Scientist: The target here is the sulfurtransferase TusE from Desulfosarcina ovata, possibly a single domain of it, and the binder is a nanobody. These are the two chains, each numbered sequentially along the sequence shown.
Target sequence: MVLSINSSGPKRIVKRIDGRDIVFDRDGYLLDPLMWSEAVALFLAREAGLETLSEAHWRVLRFVRSYYLEEGKEPINHRIKLGTGMSIQEIQALFPDGMARGVKRLAGLPKPKGCGG
Starting nanobody: QVQLQESGGGLVMTGGSLRLSCAVSGRRSFLVTMAWFRQAPGKEREFVSGMNLIEDTTYSADSVKDRFTISRDKTKNTVYLQMNSLKPEDTAVYYCAASESDIPPGRFKPEDADYWGQGTQVTVSS

The two are predicted to dock like this:
């Protein structure tokens, strides 16, 4: 369900999640990182083929999200290892789209610097 | 550098209550786990209660689990230990500890702490 009226502007995807209109860019990144919620994470996970998120998935997403909110930047892999108690290989097994699209995007982090949007 | 400062210790009668505070300052590190330990005279430092700051999950040692509660105030960067129904055997110096790693609260040992406070004395009299 994409609401795209007057589609000459920037391409956006709007989804109603938990009673709110949530806006994503065309690559599936949350446009306003502060609009993230666990419901948004579940929506993105399902689009990536993860029908549910286990406790291990949530441990990773919550650490990455909390780090971003407090530090203003994404955690490097070493910090994720320390903060979750999991190896990168264990995390990659949980998230088939990898660390960027599978973890950081689902945690509502902005698109990496240097991208065209 | 992260600094931990305990307060709230003192003398209290058996059956009384105290609330200890651990104020966290210095924003050089991202902390994941915090815990309270205590050390009675002639004893080794022992785990009392711990908390994962990301998940807000808590665990207390069996000897205190029905009387002590760990909590935090995110706006003040402070962790608390509410101690109720105090007994003489709770007499000890209480220490706040913190780690940048996720350490399951029930497995938090003194060597796992990255930072320690100076300690606050709690004395429970009859």
């Amino acid at each position: 369900m994409v609401l795209s009226i007057n589609s000459s502007g920037p391409k956006r995807i709007v989804k109603r999640i938990d009673g709110r209109d949530i806006v994503f860019d065309r690559d599936g990144y949350l446009l306003d990182p502060l609009m993230w919620s666990e419901a948004v994470a579940l929506f993105l996970a399902r689009e990536a083929g993860l029908e549910t998120l286990s406790e291990a998935h949530w441990r990773v997403l919550r650490f990455v999200r909390s780090y971003y909110l407090e530090e203003g930047k994404e955690p490097i892999n070493h910090r994720i290892k320390l903060g979750t108690g999991m190896s990168i290989q264990e995390i990659q097994a949980l998230f088939p789209d990898g660390m960027a699209r599978g973890v950081k995007r689902l945690a509502g982090l902005p698109k990496p610097k240097g991208c065209g949007g | 550098q992260v600094q931990l400062q305990e307060s709230g210790g003192g003398l209290v009668m058996t059956g009384g209550s105290l609330r200890l505070s651990c104020a966290v300052s210095g924003r050089r590190s991202f902390l994941v786990t915090m815990a309270w330990f205590r050390q009675a005279p002639g004893k080794e430092r022992e785990f009392v209660s711990g908390m994962n700051l990301i998940e807000d999950t808590t665990y207390s040692a069996d000897s205190v689990k029905d009387r002590f509660t760990i909590s935090r105030d995110k706006t003040k960067n402070t962790v608390y230990l509410q101690m109720n129904s105090l007994k003489p055997e709770d007499t000890a110096v209480y220490y706040c500890a913190a780690s940048e790693s996720d350490i399951p609260p029930g497995r938090f040992k003194p060597e796992d702490a990255d930072y320690w406070g100076q300690g606050t004395q709690v004395t429970v009299s009859s």
What kind of protein is this, and where does the nanobody sit?

Colleague: TusE is named for the Tus sulfur relay, which in E. coli helps deliver sulfur for tRNA modification. The modelled site is mostly helical. It mixes a greasy, aromatic patch around the target's Phe63 and Tyr67 with charged residues: arginines at 59, 62 and 79, and glutamates at 70 and 71. Everything we discuss, structures and outcomes alike, is a structure model's prediction that no experiment has tested.

Scientist: And what does the starting nanobody do there?

Colleague: In CDR1, its Phe30 lies against the target's Phe63, Ser66, Tyr67 and Glu70, and its backbone hydrogen-bonds to Arg79. Val32 also touches Phe63. In CDR2, Ile54 covers Arg62, Phe63 and Ser66, while Glu55 forms a salt bridge with Arg62. In CDR3, Asp102 pairs with Arg59, contacts Thr84 and shares a backbone-to-backbone hydrogen bond with Leu82. This design is the first incumbent.

Scientist: Take Phe30→Asp first. It replaces that CDR1 ring, with its contacts on Phe63, Ser66, Tyr67 and Glu70, by a short acid. Is the candidate predicted to bind more tightly or more loosely than the incumbent?

Colleague: More loosely, by a plain margin, so the incumbent stays. The model doesn't settle on a placement for the variant, and no contacts can be read for Asp30. Probably a charged side chain is a poor replacement for a greasy ring against Phe63.

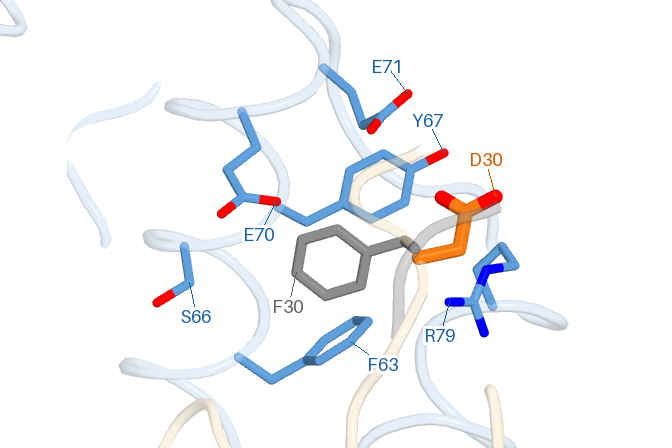
Phe30→Asp laid onto the earlier design's pose, with the old side chain in gray, the new one in orange and target residues including Phe63, Tyr67, Glu70 and Arg79 in blue. Here and below, any dashes link polar atoms that lie close in one sampled model; a bond that most other predictions lack is treated as absent in the text.

Scientist: Phe30→Lys puts a long, positive side chain at the same spot, with the target's Glu70 close by. What's the predicted outcome?

Colleague: A reduction, again a plain one, and the incumbent is unchanged. Lys30 has no reliable position in the model. Opposite charge near Glu70 apparently doesn't make up for losing the greasy surface that Phe30 offers.

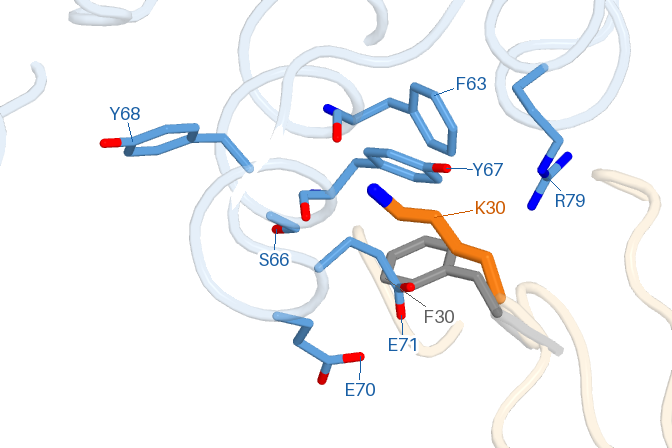
Phe30→Lys laid onto the earlier design's pose, with target residues including Phe63, Tyr67, Glu70 and Glu71.

Scientist: Now CDR2. Glu55→Asp keeps the negative charge but shortens the side chain that pairs with the target's Arg62. What does this swap do to predicted affinity?

Colleague: Raises it, plainly, so this candidate becomes the incumbent. Oddly, the contacts point the other way: Asp55 holds nothing on the target steadily, and the nanobody's Asp102 also loses its salt bridge with Arg59. The listed contacts don't explain the gain.

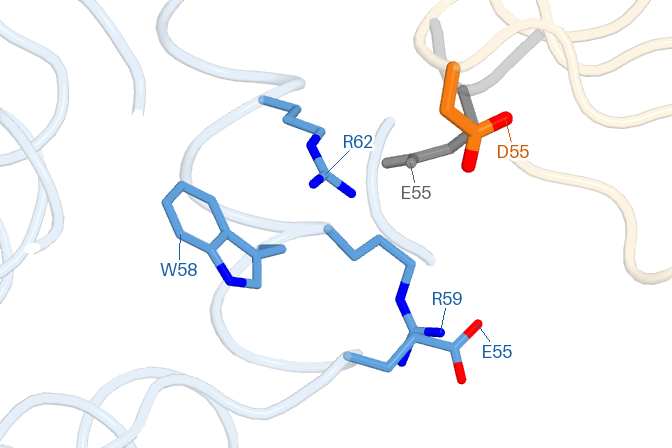
Glu55→Asp in CDR2, with the target's Glu55, Trp58, Arg59 and Arg62.

Scientist: With Asp55 in place, the next swap is in CDR3: Glu100→Tyr. Glu100 forms a salt bridge with the target's Arg79. Does the aromatic replacement come out tighter or looser than the incumbent?

Colleague: Much looser, by the prediction, and the incumbent stands. The model finds no dependable placement for Tyr100. Tyrosine is neutral, so it can't restore the charge pairing with Arg79, which is the likely problem.

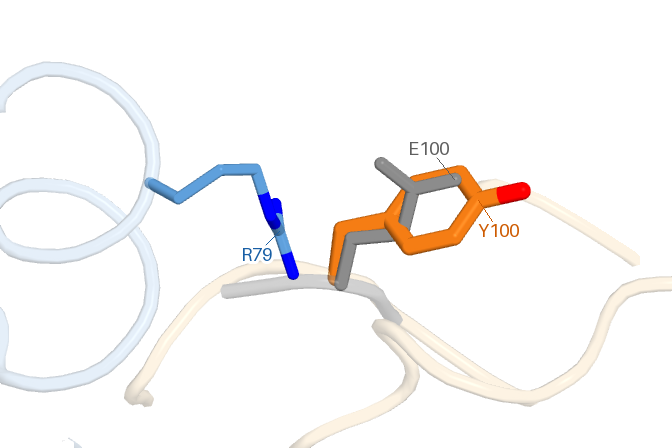
Glu100→Tyr laid onto the earlier design's pose, with the target's Arg79.

Scientist: Back to CDR1 with Phe30→Tyr, which keeps the ring and adds a hydroxyl. In the incumbent, Phe30 touches Phe63, Ser66, Tyr67, Glu70 and now Glu71. What's the predicted outcome?

Colleague: A large reduction, so Phe30 remains. The pose is too uncertain to say what Tyr30 touches. An aromatic ring alone seems not to be enough; the added polar group may be unwelcome where Phe30 sits.

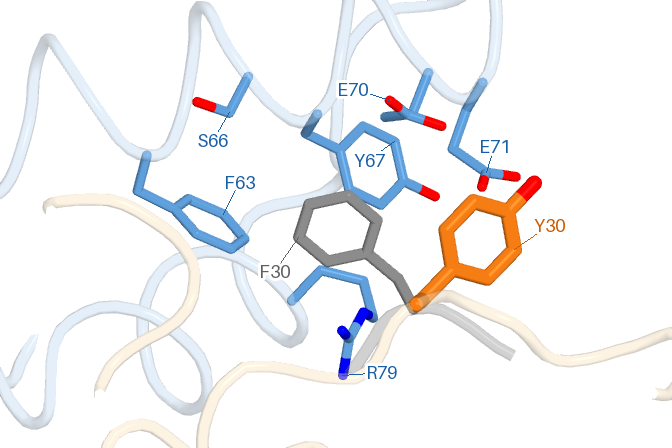
Phe30→Tyr laid onto the earlier design's pose, with target residues including Phe63, Ser66, Tyr67 and Glu71.

Scientist: Phe30→Ile goes the other way: still greasy, but with no ring to lay against Phe63, Tyr67 and their neighbors. What does it do to predicted affinity?

Colleague: Lowers it a great deal, and the incumbent holds. Ile30 isn't placed with any confidence. Greasiness without the flat aromatic ring appears insufficient here.

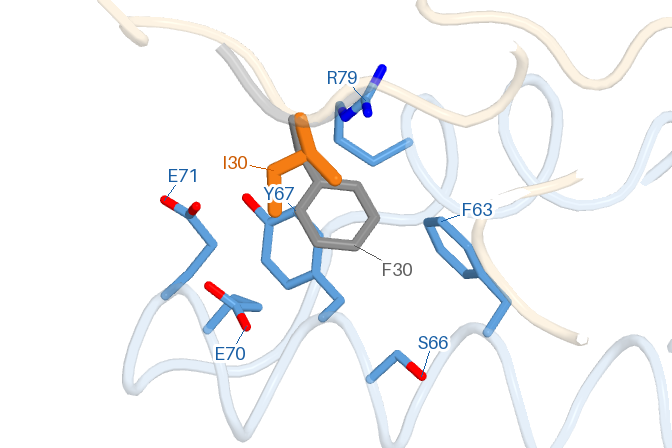
Phe30→Ile laid onto the earlier design's pose, with target residues including Phe63, Ser66, Tyr67 and Glu70.

Scientist: Glu100→Gln is a subtler change in CDR3. It is nearly the same size as Glu100 but has no negative charge for Arg79. Tighter or looser than the incumbent?

Colleague: Far looser, as modelled, so Glu100 is kept. Gln100 has no trustworthy contacts. Because size and polarity barely change, this swap suggests that the charge itself matters opposite Arg79, which also fits the tyrosine result.

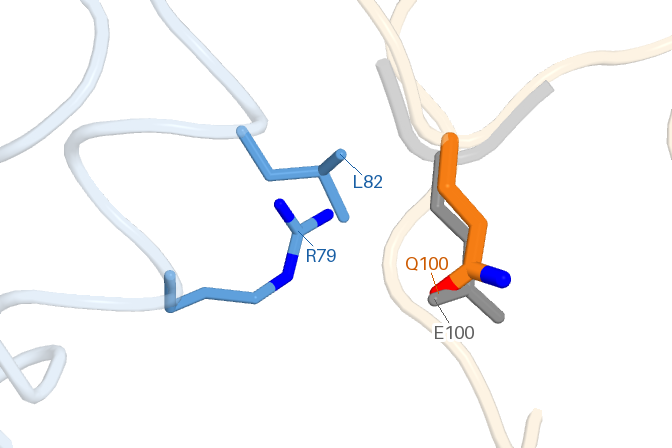
Glu100→Gln in CDR3, with the target's Arg79 and Leu82.

Scientist: Phe30→Trp offers a larger aromatic surface to the patch formed by Phe63, Ser66, Tyr67, Glu70 and Glu71. What's the predicted outcome?

Colleague: Another large reduction, leaving the incumbent as it was. The model can't say with confidence where Trp30 goes. The likely reason is size: the bulkier double ring may not fit where phenylalanine does.

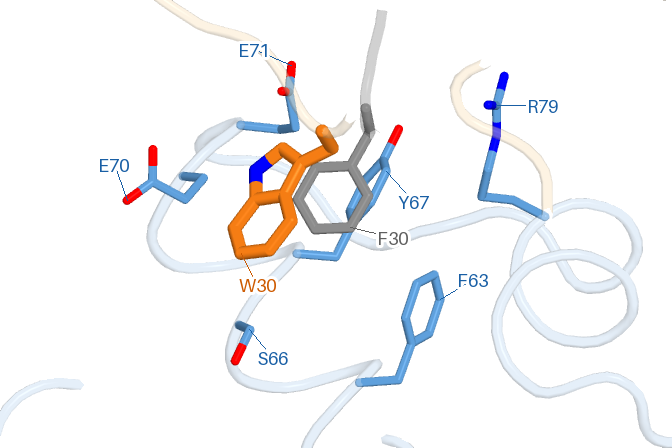
Phe30→Trp in CDR1, with target residues including Phe63, Tyr67, Glu71 and Arg79.

Scientist: And Phe30→Leu, a flexible greasy side chain facing the same five target residues? What does that do to predicted affinity?

Colleague: Cuts it sharply, so the incumbent doesn't change. Leu30 has no settled position. As with isoleucine, the missing aromatic ring is the simplest explanation.

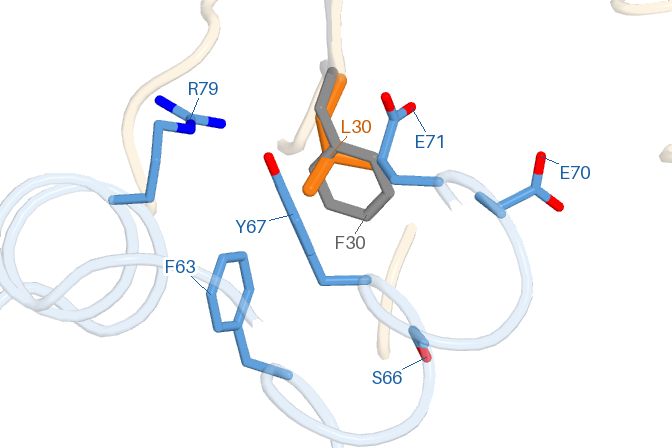
Phe30→Leu laid onto the earlier design's pose, with target residues including Phe63, Ser66, Tyr67 and Glu70.

Scientist: Next is Asp102→Asn in CDR3. In the incumbent, Asp102 contacts Thr84 and keeps its backbone-to-backbone hydrogen bond with Leu82, but it no longer pairs with Arg59. Is the neutral version predicted to bind more tightly or more loosely?

Colleague: More tightly, by a plain margin, and it becomes the new incumbent. Asn102 keeps the Leu82 bond and the Thr84 contact. Its side chain also hydrogen-bonds to the backbone of Gly83 and rests against that residue. A neutral, polar side chain probably suits this spot once the charge has no partner.

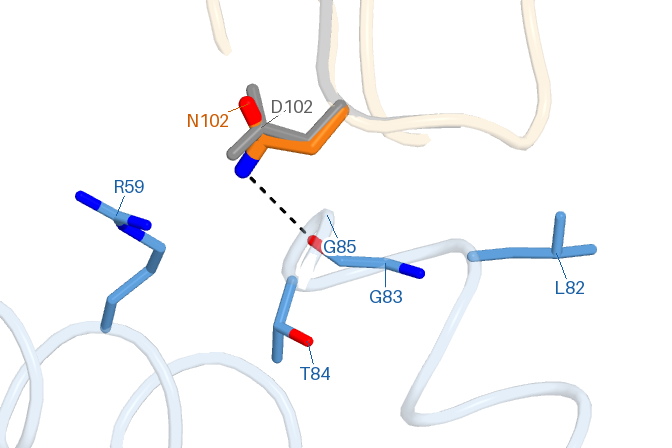
Asp102→Asn in CDR3, with the target's Arg59, Leu82, Gly83, Thr84 and Gly85.

Scientist: Then Ile54→Leu in CDR2, on top of Asp55 and Asn102. Ile54 covers Arg62, Phe63 and Ser66. Leucine has the same number of atoms and is just as greasy. What's the predicted outcome?

Colleague: A large reduction, so Ile54 stays. Leu54 touches only Phe63. Elsewhere in the nanobody, Phe30 loses Glu71 and Val32 loses Gly83. Size and greasiness can't account for this; the different branching of the side chain may.

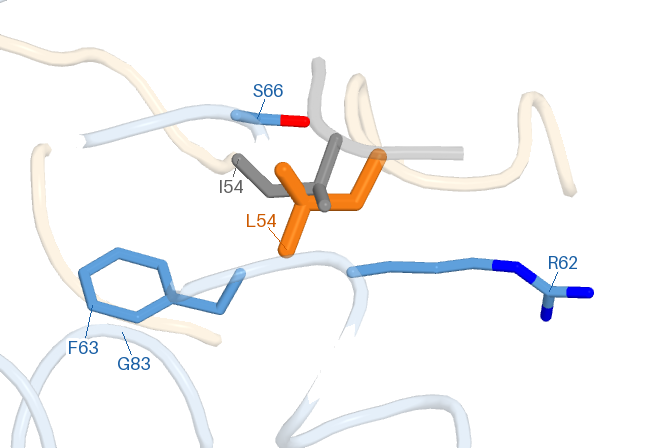
Ile54→Leu in CDR2, with the target's Arg62, Phe63, Ser66 and Gly83.

Scientist: Phe30→Val is a smaller greasy option in CDR1, where Phe30 still spans Phe63 through Glu71. What does it do to predicted affinity?

Colleague: Reduces it heavily, and the incumbent stays put. Val30 can't be positioned reliably. It is both smaller than phenylalanine and without a ring, so it probably covers too little of the patch.

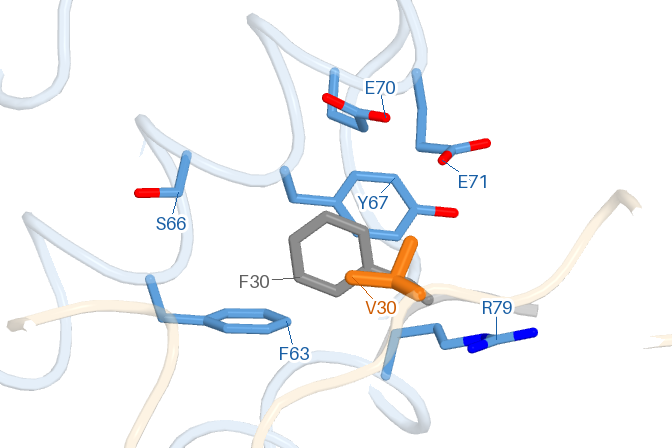
Phe30→Val laid onto the earlier design's pose, with target residues including Phe63, Ser66, Tyr67 and Glu71.

Scientist: Position 102 again: Asn102→His. The asparagine bonds to Leu82 through its backbone and to the backbone of Gly83 through its side chain, and touches Gly83 and Thr84. Would histidine be tighter or looser than this incumbent?

Colleague: Tighter, according to the prediction, and plainly so; His102 is carried forward. It gives up the Gly83 contacts but keeps the Leu82 backbone bond. It gains a hydrogen bond to Arg59 and lies against Arg59, Thr84 and Gly85. The larger aromatic ring, still able to hydrogen-bond, likely makes better use of Arg59.

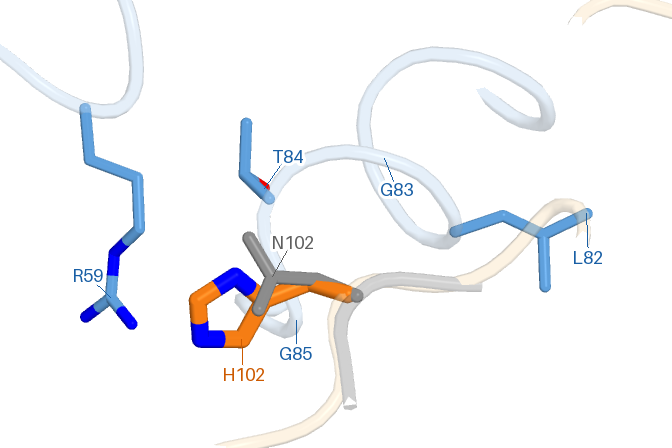
Asn102→His in CDR3, with the target's Arg59, Leu82, Gly83, Thr84 and Gly85.

Scientist: Arg107→Ser is also in CDR3, but Arg107 has no steady contact with the target. What's the predicted outcome of trimming it?

Colleague: No meaningful shift, so the incumbent keeps Arg107. Ser107 makes no steady contact either. That fits a position that seems to contribute little to the interface.

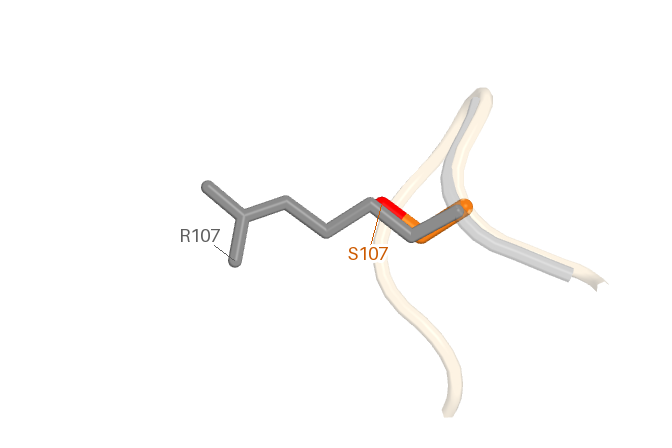
Arg107→Ser in CDR3, with no target residue close enough to be drawn.

Scientist: Arg27→Tyr is in CDR1, where Arg27 forms a salt bridge with the target's Glu70. What does the swap do to predicted affinity?

Colleague: Lowers it by a large margin, and Arg27 remains. The model gives no firm placement for Tyr27. Tyrosine has no positive charge to pair with Glu70, which is the likely cost.

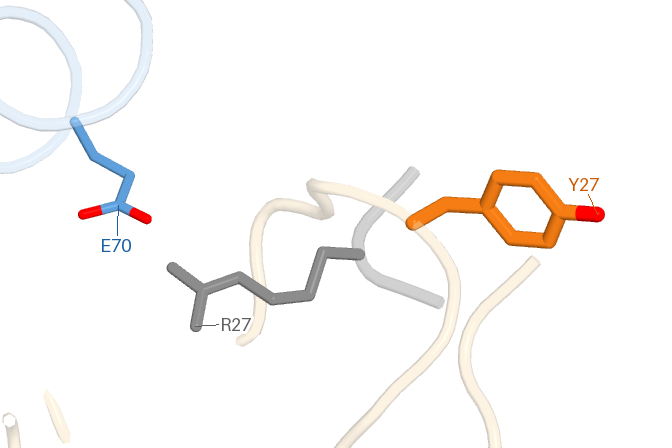
Arg27→Tyr laid onto the earlier design's pose, with the target's Glu70.

Scientist: What about His102→Lys? It would replace the ring that bonds to Arg59 and touches Thr84 and Gly85 with a flexible, positive chain. Tighter or looser than the incumbent?

Colleague: Far looser, the model predicts, so His102 stays. Where Lys102 would sit is unclear. Placing a positive charge near the target's positive Arg59 is probably unfavorable.

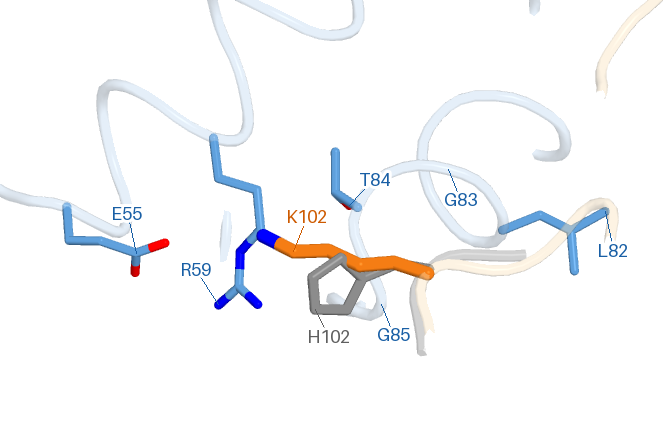
His102→Lys laid onto the earlier design's pose, with target residues including Arg59, Leu82, Thr84 and Gly85.

Scientist: Val32→Asn puts a polar side chain in CDR1 where Val32 rests on the target's Phe63. What's the predicted outcome?

Colleague: A large reduction, with the incumbent retained. Asn32 has no confident location. A polar amide is likely a poor match for the greasy face of Phe63.

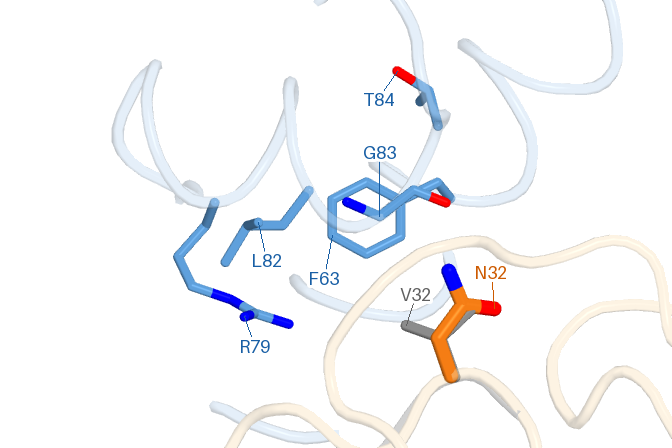
Val32→Asn laid onto the earlier design's pose, with target residues including Phe63, Arg79, Leu82 and Thr84.

Scientist: And Ile54→Phe in CDR2, which sets a bulky ring where Ile54 covers Arg62, Phe63 and Ser66? What does that do to predicted affinity?

Colleague: Reduces it strongly, so the incumbent keeps Ile54. The model doesn't commit to a position for Phe54. The extra bulk is the likeliest trouble, since the smaller isoleucine already fits against all three residues.

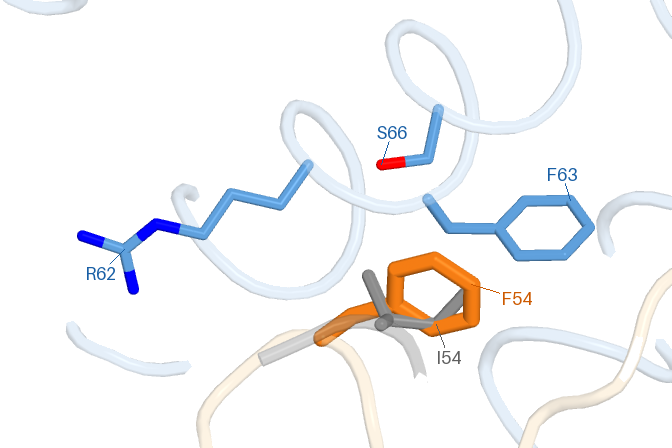
Ile54→Phe in CDR2, with the target's Arg62, Phe63 and Ser66.

Scientist: So which design is the overall best, and how does it differ from the start?

Colleague: It is the incumbent with Asp55 and His102, two positions changed from the start. It is predicted to bind far more tightly than the starting nanobody, though the model is only moderately confident in the interface.
Final nanobody: QVQLQESGGGLVMTGGSLRLSCAVSGRRSFLVTMAWFRQAPGKEREFVSGMNLIDDTTYSADSVKDRFTISRDKTKNTVYLQMNSLKPEDTAVYYCAASESHIPPGRFKPEDADYWGQGTQVTVSS

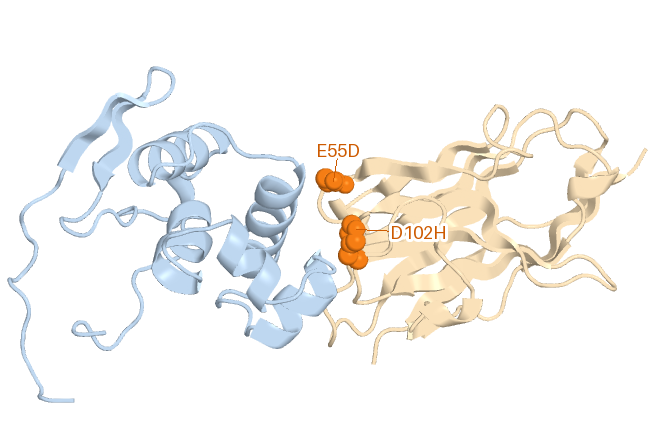
The whole final complex, with the target in pale blue, the nanobody in pale orange and the side chains that differ from the start as orange spheres.

Scientist: What, then, does this target want from a binder?

Colleague: The predictions favor a greasy center ringed by matched charges. At the center, nanobody position 30 wants phenylalanine specifically, against Phe63, Ser66, Tyr67, Glu70 and Glu71. Charged, ringless, hydroxylated and bulkier replacements all fare worse. Position 54 favors isoleucine; both leucine and phenylalanine lose out, so shape seems to matter as well as greasiness. Position 32 favors valine over polar asparagine beside Phe63, though no other greasy side chain is tested there.

Scientist: And the charges around it?

Colleague: Position 100 favors a negative glutamate facing Arg79, and neutral replacements are costly. Position 27 favors a positive arginine facing Glu70, on the evidence of one swap. Position 102 favors a neutral side chain that can hydrogen-bond: asparagine improves on aspartate, and histidine, which reaches Arg59, improves on asparagine. A positive lysine there is best avoided.

Scientist: Which lessons are less certain?

Colleague: Position 55. Aspartate is preferred to glutamate, but its contacts don't show why, so I wouldn't draw a general rule from it. Position 107 looks tolerant, at least of serine, and offers little to gain by that swap. The broader caution is that keeping a residue's general character often isn't enough here: the predictions penalize even close substitutes at 30, 54 and 100.